Engineer: The target is the phage PVL protein, with this sequence: MVKIKQKKKMTLPELIQWGWKNRITEKAFYSNLDGGSVYFDKLQNVSIEHETAIDETFTIEVEEEITEDTIFPLLLKIYETRDNATEASIYRSTSIHISETSTRTIAYYLINNDGTLILIWENGKLVD

The starting minibinder is: NDDDDAGGPPSPKRRKINAALLDALMEDVKSFGLSPSHISIVRREASRLFAEAATPKESMAVLRIAYGLAAPLRSLQKAKQ

The predicted pose of the binder on its target:
């Protein structure tokens, strides 16, 4: 199992739904603005301190499991041509498995919605 | 109209903005020490993504992808020396 860490922004309702679905316990999350907080206790009860605006967000670090079959909206492939030149191509709505057409691939990066790159495959295998 | 319509093609106004962003990006990239072939890769991939960037948020994401792409290319260029 290979996992990557990503930061996601959530509104209050999204955070609560995510926290209950993922069995978050004994953990606090802080608003990106005024230090408002959401706390999940060991029984998954939620308490909220300070007023939270409807569009206020919380930044959550999430671990996601990926495989070579995981479909990504944007995937960057770095490879060598037969002439040993470095090439890079960005693919939409694909997996490493679907995109892998040769043995000369150097790396794959997932491209987040905000444009940040995360290395996910190198040296013939998923990282970690 | 540069609204948050992620499904539509860019407006003529957005296309002009994207072209200016691409030009500014490529002037900046010239200082990164990339080979001409790697500069061409950055231009090509950024141009393809800008062609579909219909909102300011999407245009900024394309810039970040293009700047981010330069780093692994520069690293591979150094490794081949």
């Amino acid at each position: 199992m290979v996992k990557i860490k990503q930061k996601k922004k959530m509104t209050l309702p999204e955070l609560i739904q995510w926290g209950w679905k993922n069995r978050i316990t004994e953990k606090a999350f802080y608003s990106n603005l005024d230090g408002g907080s959401v706390y999940f206790d060991k029984l998954q009860n939620v308490s909220i301190e300070h007023e939270t605006a409807i569009d206020e967000t919380f930044t959550i670090e999430v671990e996601e499991e990926i495989t070579e079959d995981t479909i990504f909206p944007l995937l960057l492939k770095i490879y060598e041509t037969r002439d040993n030149a470095t090439e890079a191509s960005i693919y939409r709505s694909t997996s490493i498995h679907i995109s892998e057409t040769s043995t000369r691939t150097i790396a794959y990066y997932l491209i987040n919605n905000d444009g940040t790159l995360i290395l996910i495959w190198e040296n013939g295998k998923l990282v970690d | 109209n540069d609204d948050d319509d992620a499904g539509g093609p860019p407006s003529p106004k957005r296309r002009k903005i994207n072209a200016a962003l691409l030009d500014a990006l490529m002037e900046d990239v010239k200082s990164f020490g990339l080979s001409p072939s790697h500069i061409s890769i950055v231009r090509r991939e950024a141009s393809r993504l800008f062609a579909e960037a219909a909102t300011p948020k999407e245009s900024m994401a394309v810039l970040r992808i293009a700047y981010g792409l330069a780093a692994p290319l520069r690293s591979l260029q150094k490794a081949k020396q």

Analyst: Every structure and binding outcome here is a computed prediction, presumably reasonable but not measured.

Engineer: The first step changes binder Arg64 to Tyr, in helix 3. Is binding preserved?

Analyst: No, predicted binding is reduced, so the starting design remains the incumbent, the best so far. Arg64 rests against target Gly115 and Thr116, whereas Tyr reaches only Gly115. A bulky, rigid ring may fit this spot poorly.

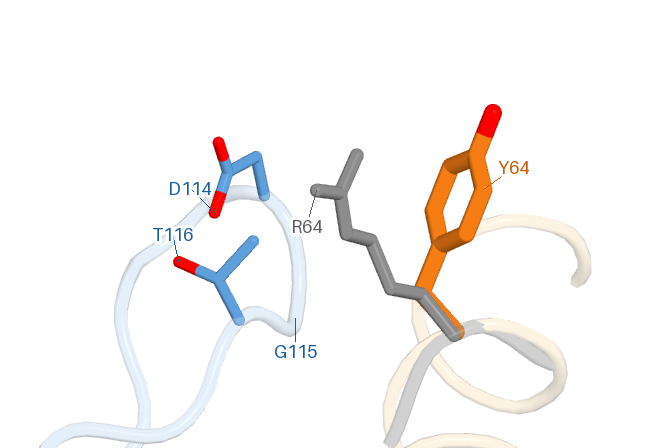
Binder Arg64 to Tyr, with the old side chain in gray, the new one in orange, and target Asp114, Gly115 and Thr116 in blue. These views use one predicted model apiece and draw its polar contacts as dashes; the text follows the consensus of the predictions, so the two can differ.

Engineer: Say whether Lys80 to Tyr, near the end of binder helix 3, raises binding.

Analyst: It doesn't; it lowers predicted binding sharply, and Lys80 stays. The lysine forms a salt bridge with target Glu80 and hydrogen bonds to target Thr86 and the Asn84 backbone. With Tyr, the binder cannot be placed reliably. The large, neutral ring probably suits this polar cluster badly.

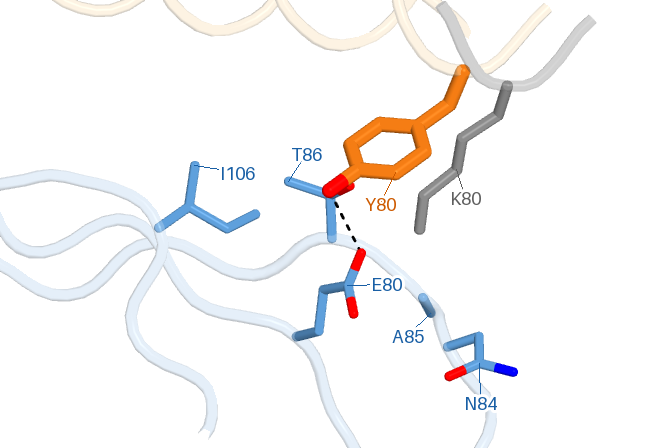
Binder Lys80 to Tyr, with target Glu80, Asn84 and Thr86.

Engineer: Would you expect Arg44 to Tyr plus Leu49 to Glu, both in helix 2, to help the binder engage?

Analyst: No, they are expected to hinder it greatly, and both are dropped. Binder Arg44 makes a salt bridge with target Glu87 and a hydrogen bond to the Ala88 backbone, while binder Leu49 grazes target Ile90 and Arg92. The variant has no dependable bound arrangement. Losing the charge pair or placing a charge beside Ile90 could each be responsible.

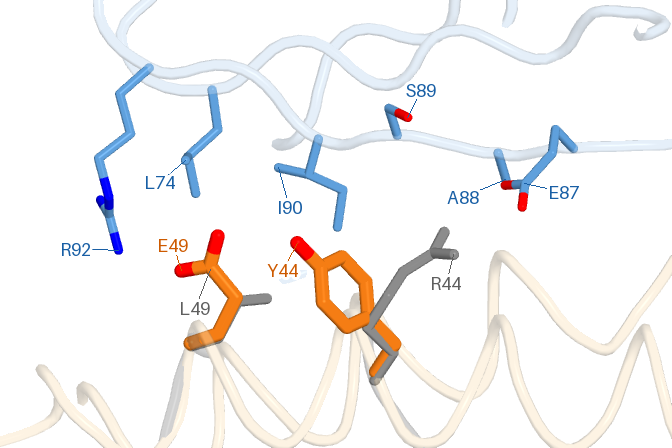
Binder Arg44 to Tyr and Leu49 to Glu, overlaid on the earlier design's pose, with target Glu87, Ala88, Ile90 and Arg92.

Engineer: With Ile65 to Thr in helix 3, is the binder stronger or weaker than the incumbent?

Analyst: Stronger in the prediction, and it becomes the incumbent. Thr keeps isoleucine's packing against target Ile111 and Gly115, and adds hydrogen bonds to the Gly115 backbone from both its own backbone and its side chain. Elsewhere, binder Glu45, Leu49 and Ala61 gain packing against target Ile90, Leu74 and Asp114, respectively. The smaller, polar residue may let the helices settle closer.

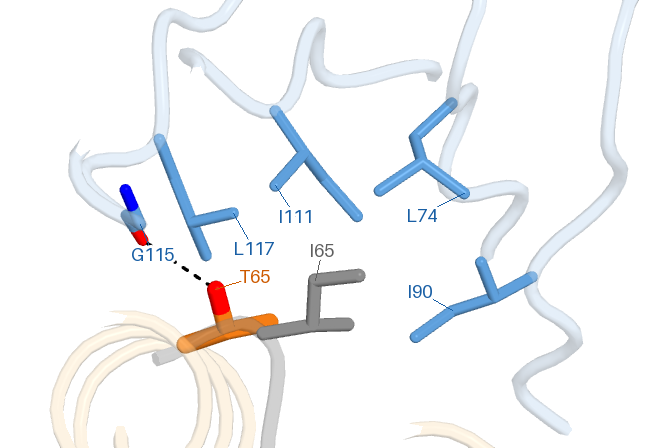
Binder Ile65 to Thr, with target Ile111, Gly115 and Leu117.

Engineer: How does Ala54 to Ser, in a binder loop, look for binding?

Analyst: Unremarkable, with predicted binding about unchanged. Neither residue makes lasting contact with the target, and Ala54 stays.

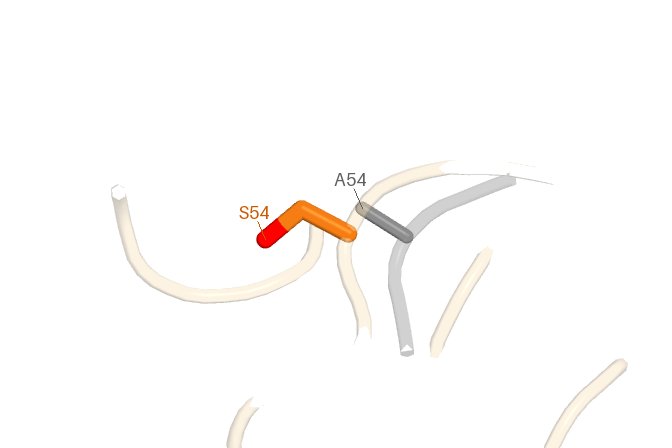
Binder Ala54 to Ser, with no target residue close enough to draw.

Engineer: Do Pro72 to Glu and Leu73 to Phe, in helix 3, make the binder stick better?

Analyst: No, modelled binding stays roughly where it was, so neither is kept. Binder Pro72 touches target Ile78; Glu retains that and adds packing and a hydrogen bond with target Tyr109. Binder Phe73 covers target Thr86, Glu87 and Ala88, a stretch Leu only brushes.

Binder His38 also gains a hydrogen bond to the target Thr86 backbone, and binder Leu69 reaches target Ala88. However, binder Ile41 and Leu76 lose their packing against target Ala88 and Ile106, respectively, so gains and losses may cancel.

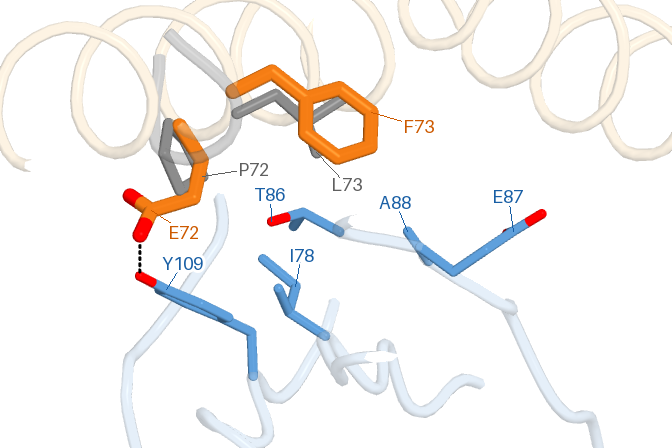
Binder Pro72 to Glu and Leu73 to Phe, with target Ile78, Thr86, Glu87, Ala88 and Tyr109.

Engineer: Is binding preserved with Asp5 to Glu, in a loop near the binder's start?

Analyst: Yes, it is predicted to be essentially preserved. Neither acidic side chain engages the target steadily, and the incumbent stands.

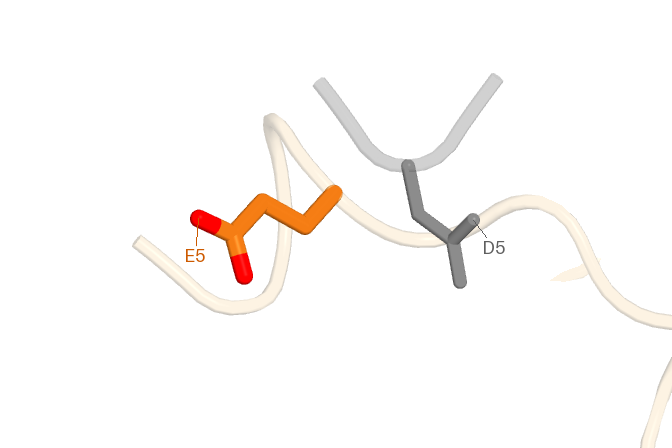
Binder Asp5 to Glu, with no target residue near enough to show.

Engineer: Say whether binder Lys80 to His raises binding.

Analyst: It doesn't; computed binding is flat, and Lys80 stays. The salt bridge to target Glu80 becomes a hydrogen bond. This suggests that a polar link to Glu80 can suffice without a full charge, and that histidine's compact ring fits where tyrosine's may not.

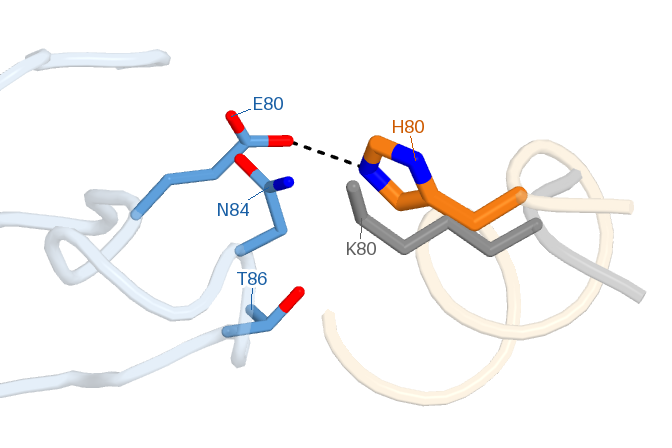
Binder Lys80 to His, with target Glu80, Asn84 and Thr86.

Engineer: Would you expect Arg48 to Glu in helix 2, with Thr65 to Glu in helix 3, to help the binder engage?

Analyst: No, the prediction is much weaker engagement, and the pair is discarded. Binder Arg48 only skims target Arg92, while binder Thr65 sits against target Ile111 and bonds to the Gly115 backbone. No trustworthy pose emerges for the variant. A longer, charged residue plausibly disrupts the close fit at 65, though the charge reversal at 48 could also contribute.

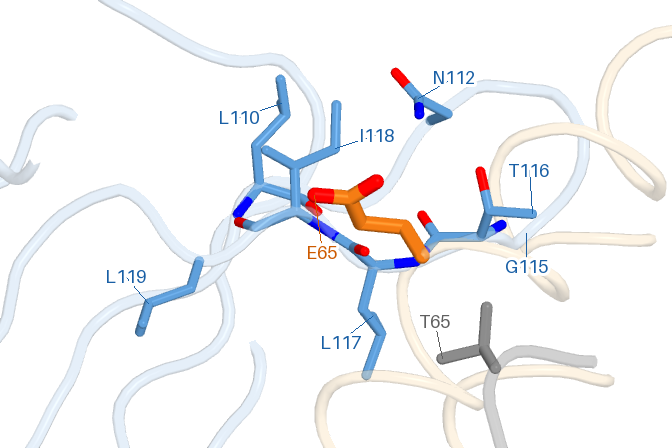
Binder Thr65 to Glu, overlaid on the earlier design's pose, with target Gly115, Thr116 and Leu117.

Engineer: Is the binder with Asp4 to Glu and Arg64 to Gln stronger or weaker than the incumbent?

Analyst: Neither; it is predicted to be about on par, and is not adopted. Binder loop position 4 has no stable target contact either way. Binder Gln64 keeps the packing against target Gly115 and Thr116 but loses the hydrogen bond that the incumbent's arginine makes to the target Asp114 backbone. That bond seems dispensable.

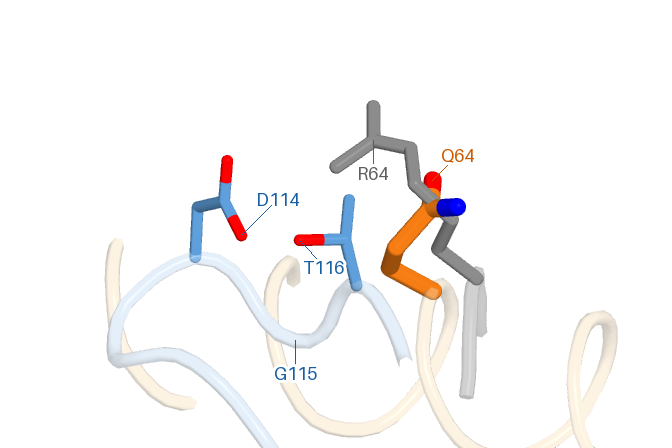
Binder Arg64 to Gln, with target Asp114, Gly115 and Thr116.

Engineer: How does His38 to Leu in binder helix 2, together with Thr65 to Ile, look for binding?

Analyst: Little changed in the prediction, so the incumbent stays. Binder Leu38 packs against target Thr86, which His hardly reaches. Binder Ile65 still touches target Ile111 and Gly115, but the hydrogen bonds disappear, as does the packing gained by binder Glu45, Leu49 and Ala61. Since Thr alone was favored over Ile, Leu38 may be offsetting a loss.

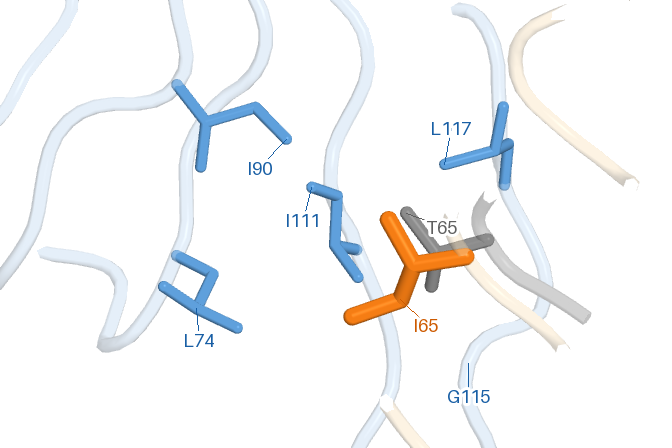
Binder Thr65 to Ile, with target Ile111, Gly115 and Leu117.

Engineer: Do Leu49 to Phe and Glu52 to Asp, in helix 2, make the binder stick better?

Analyst: No, they make predicted binding far worse, and neither is kept. Binder Leu49 nestles against target Leu74 and Ile90, and binder Glu52 forms a salt bridge with target Arg92. The variant's placement is uncertain. Phe may crowd the patch, or the shorter Asp may fall short of Arg92; this step cannot separate the two.

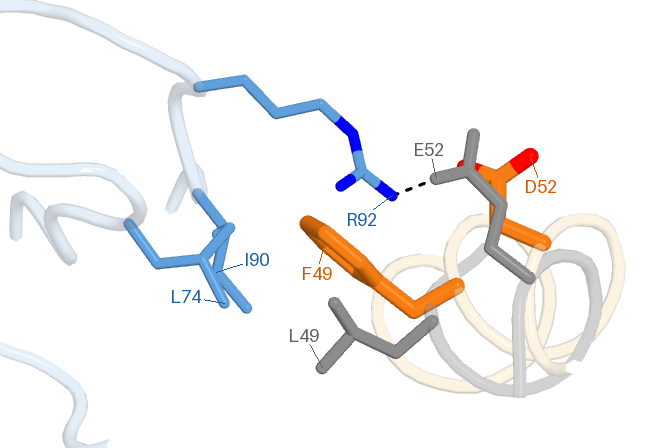
Binder Leu49 to Phe and Glu52 to Asp, with target Leu74, Ile90 and Arg92.

Engineer: Is binding preserved when the binder takes His38 to Leu and Pro72 to Ile?

Analyst: Preserved and improved, by prediction, making this the incumbent. Binder Leu38 turns a glancing touch on target Thr86 into packing, and binder Ile72 reaches target Tyr109 as well as proline's partner, Ile78. Isoleucine offers more hydrophobic surface and restores a backbone NH within the helix. Either substitution could help, and neither is tested alone.

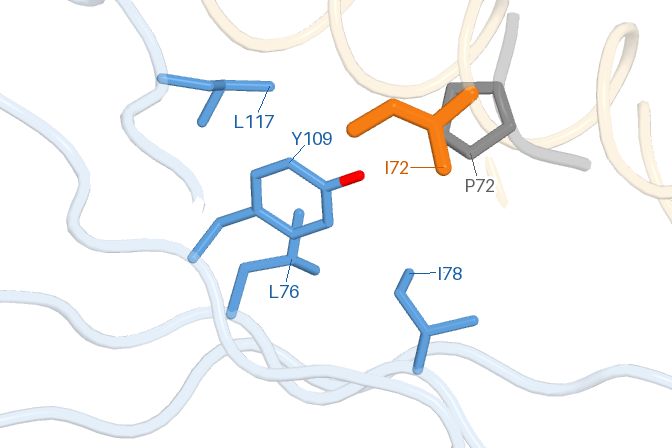
Binder Pro72 to Ile, with target Leu76, Ile78, Tyr109 and Leu117.

Engineer: Say whether Ala61 to Val, in binder helix 3, raises binding.

Analyst: It doesn't; modelled binding is level, and Ala61 stays. Both residues lie against target Asp114, so the extra bulk finds no new partner.

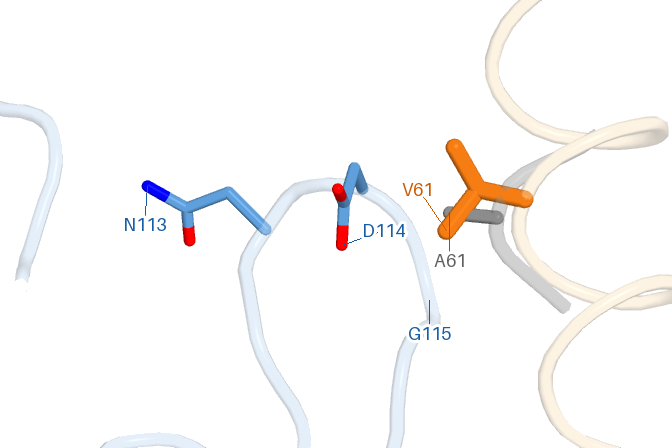
Binder Ala61 to Val, with target Asn113, Asp114 and Gly115.

Engineer: Would you expect Asp4 to Asn in the loop, plus Leu69 to Ile in helix 3, to help the binder engage?

Analyst: No, predicted engagement seems unaffected, and the incumbent holds. Binder position 4 still has no steady partner. At binder position 69, Ile meets target Leu76 just as Leu does, consistent with their similar size and hydrophobicity.

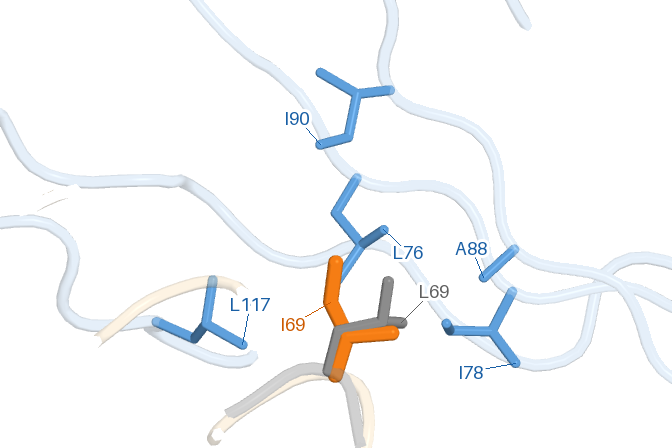
Binder Leu69 to Ile, with target Leu76, Ile78, Ala88 and Ile90.

Engineer: With Leu69 to Lys, is the binder stronger or weaker than the incumbent?

Analyst: Far weaker, as predicted, so Leu69 stays. Leucine packs against target Leu76, whereas the lysine variant yields no convincing complex. The likely cost is burying a charge against a hydrophobic surface.

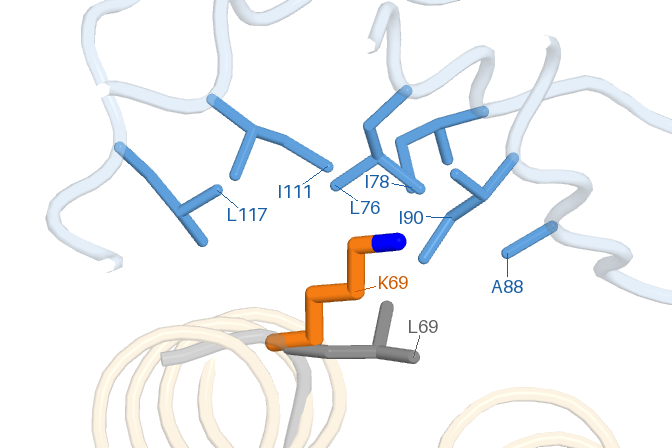
Binder Leu69 to Lys, overlaid on the earlier design's pose, with target Leu76, Ile78, Ile90 and Ile111.

Engineer: How does binder Arg64 to Ala look for binding?

Analyst: Unremarkable, with computed binding about the same, and Arg64 is retained. Ala still touches target Gly115 but gives up the hydrogen bond to the target Asp114 backbone. With Gln also tolerated, the earlier setback with Tyr more likely reflects its ring than the missing arginine.

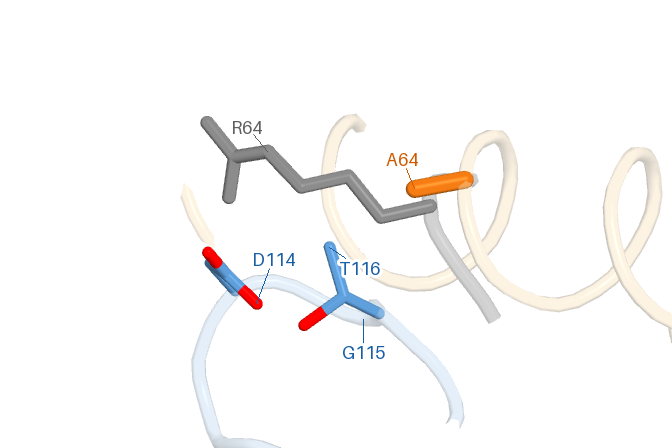
Binder Arg64 to Ala, with target Asp114, Gly115 and Thr116.

Engineer: Which design is best overall?

Analyst: The incumbent carrying His38 to Leu, Ile65 to Thr and Pro72 to Ile. It is predicted to bind far better than the start, with a confidently modelled interface.

Its sequence is: NDDDDAGGPPSPKRRKINAALLDALMEDVKSFGLSPSLISIVRREASRLFAEAATPKESMAVLRTAYGLAAILRSLQKAKQ

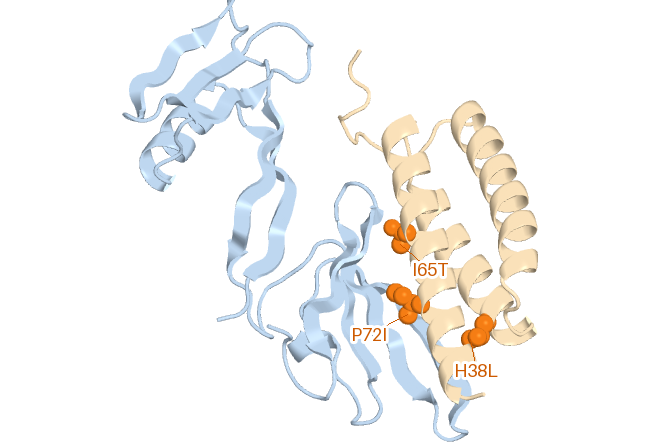
The final complex, with the target in pale blue, the binder in pale orange, and the substituted binder side chains Leu38, Thr65 and Ile72 as orange spheres.

Engineer: What does this target want from a binder?

Analyst: The predictions favor two helices laying aliphatic side chains across the target's strands. Binder Leu69 meets target Leu76, where Ile also serves, and binder Leu49 covers target Leu74 and Ile90. Binder Leu38 and Ile72 are favored as a pair, the first against target Thr86 and the second against target Ile78 and Tyr109. The clearest single gain is the small, polar Thr at binder position 65, bonding to the target Gly115 backbone.

Around that packing, binder Arg44, Glu52 and Lys80 pair with target Glu87, Arg92 and Glu80, respectively, with His tolerated at 80. Binder Glu45 adds a hydrogen bond to the target Ile90 backbone.

In the binder, the predictions argue against Lys at 69 and Tyr at 80 and, less severely, Tyr at 64. They also strongly disfavor Tyr44 with Glu49, Glu48 with Glu65, and Phe49 with Asp52, though only as pairs. Conservative substitutions in loops that do not engage the target make little predicted difference.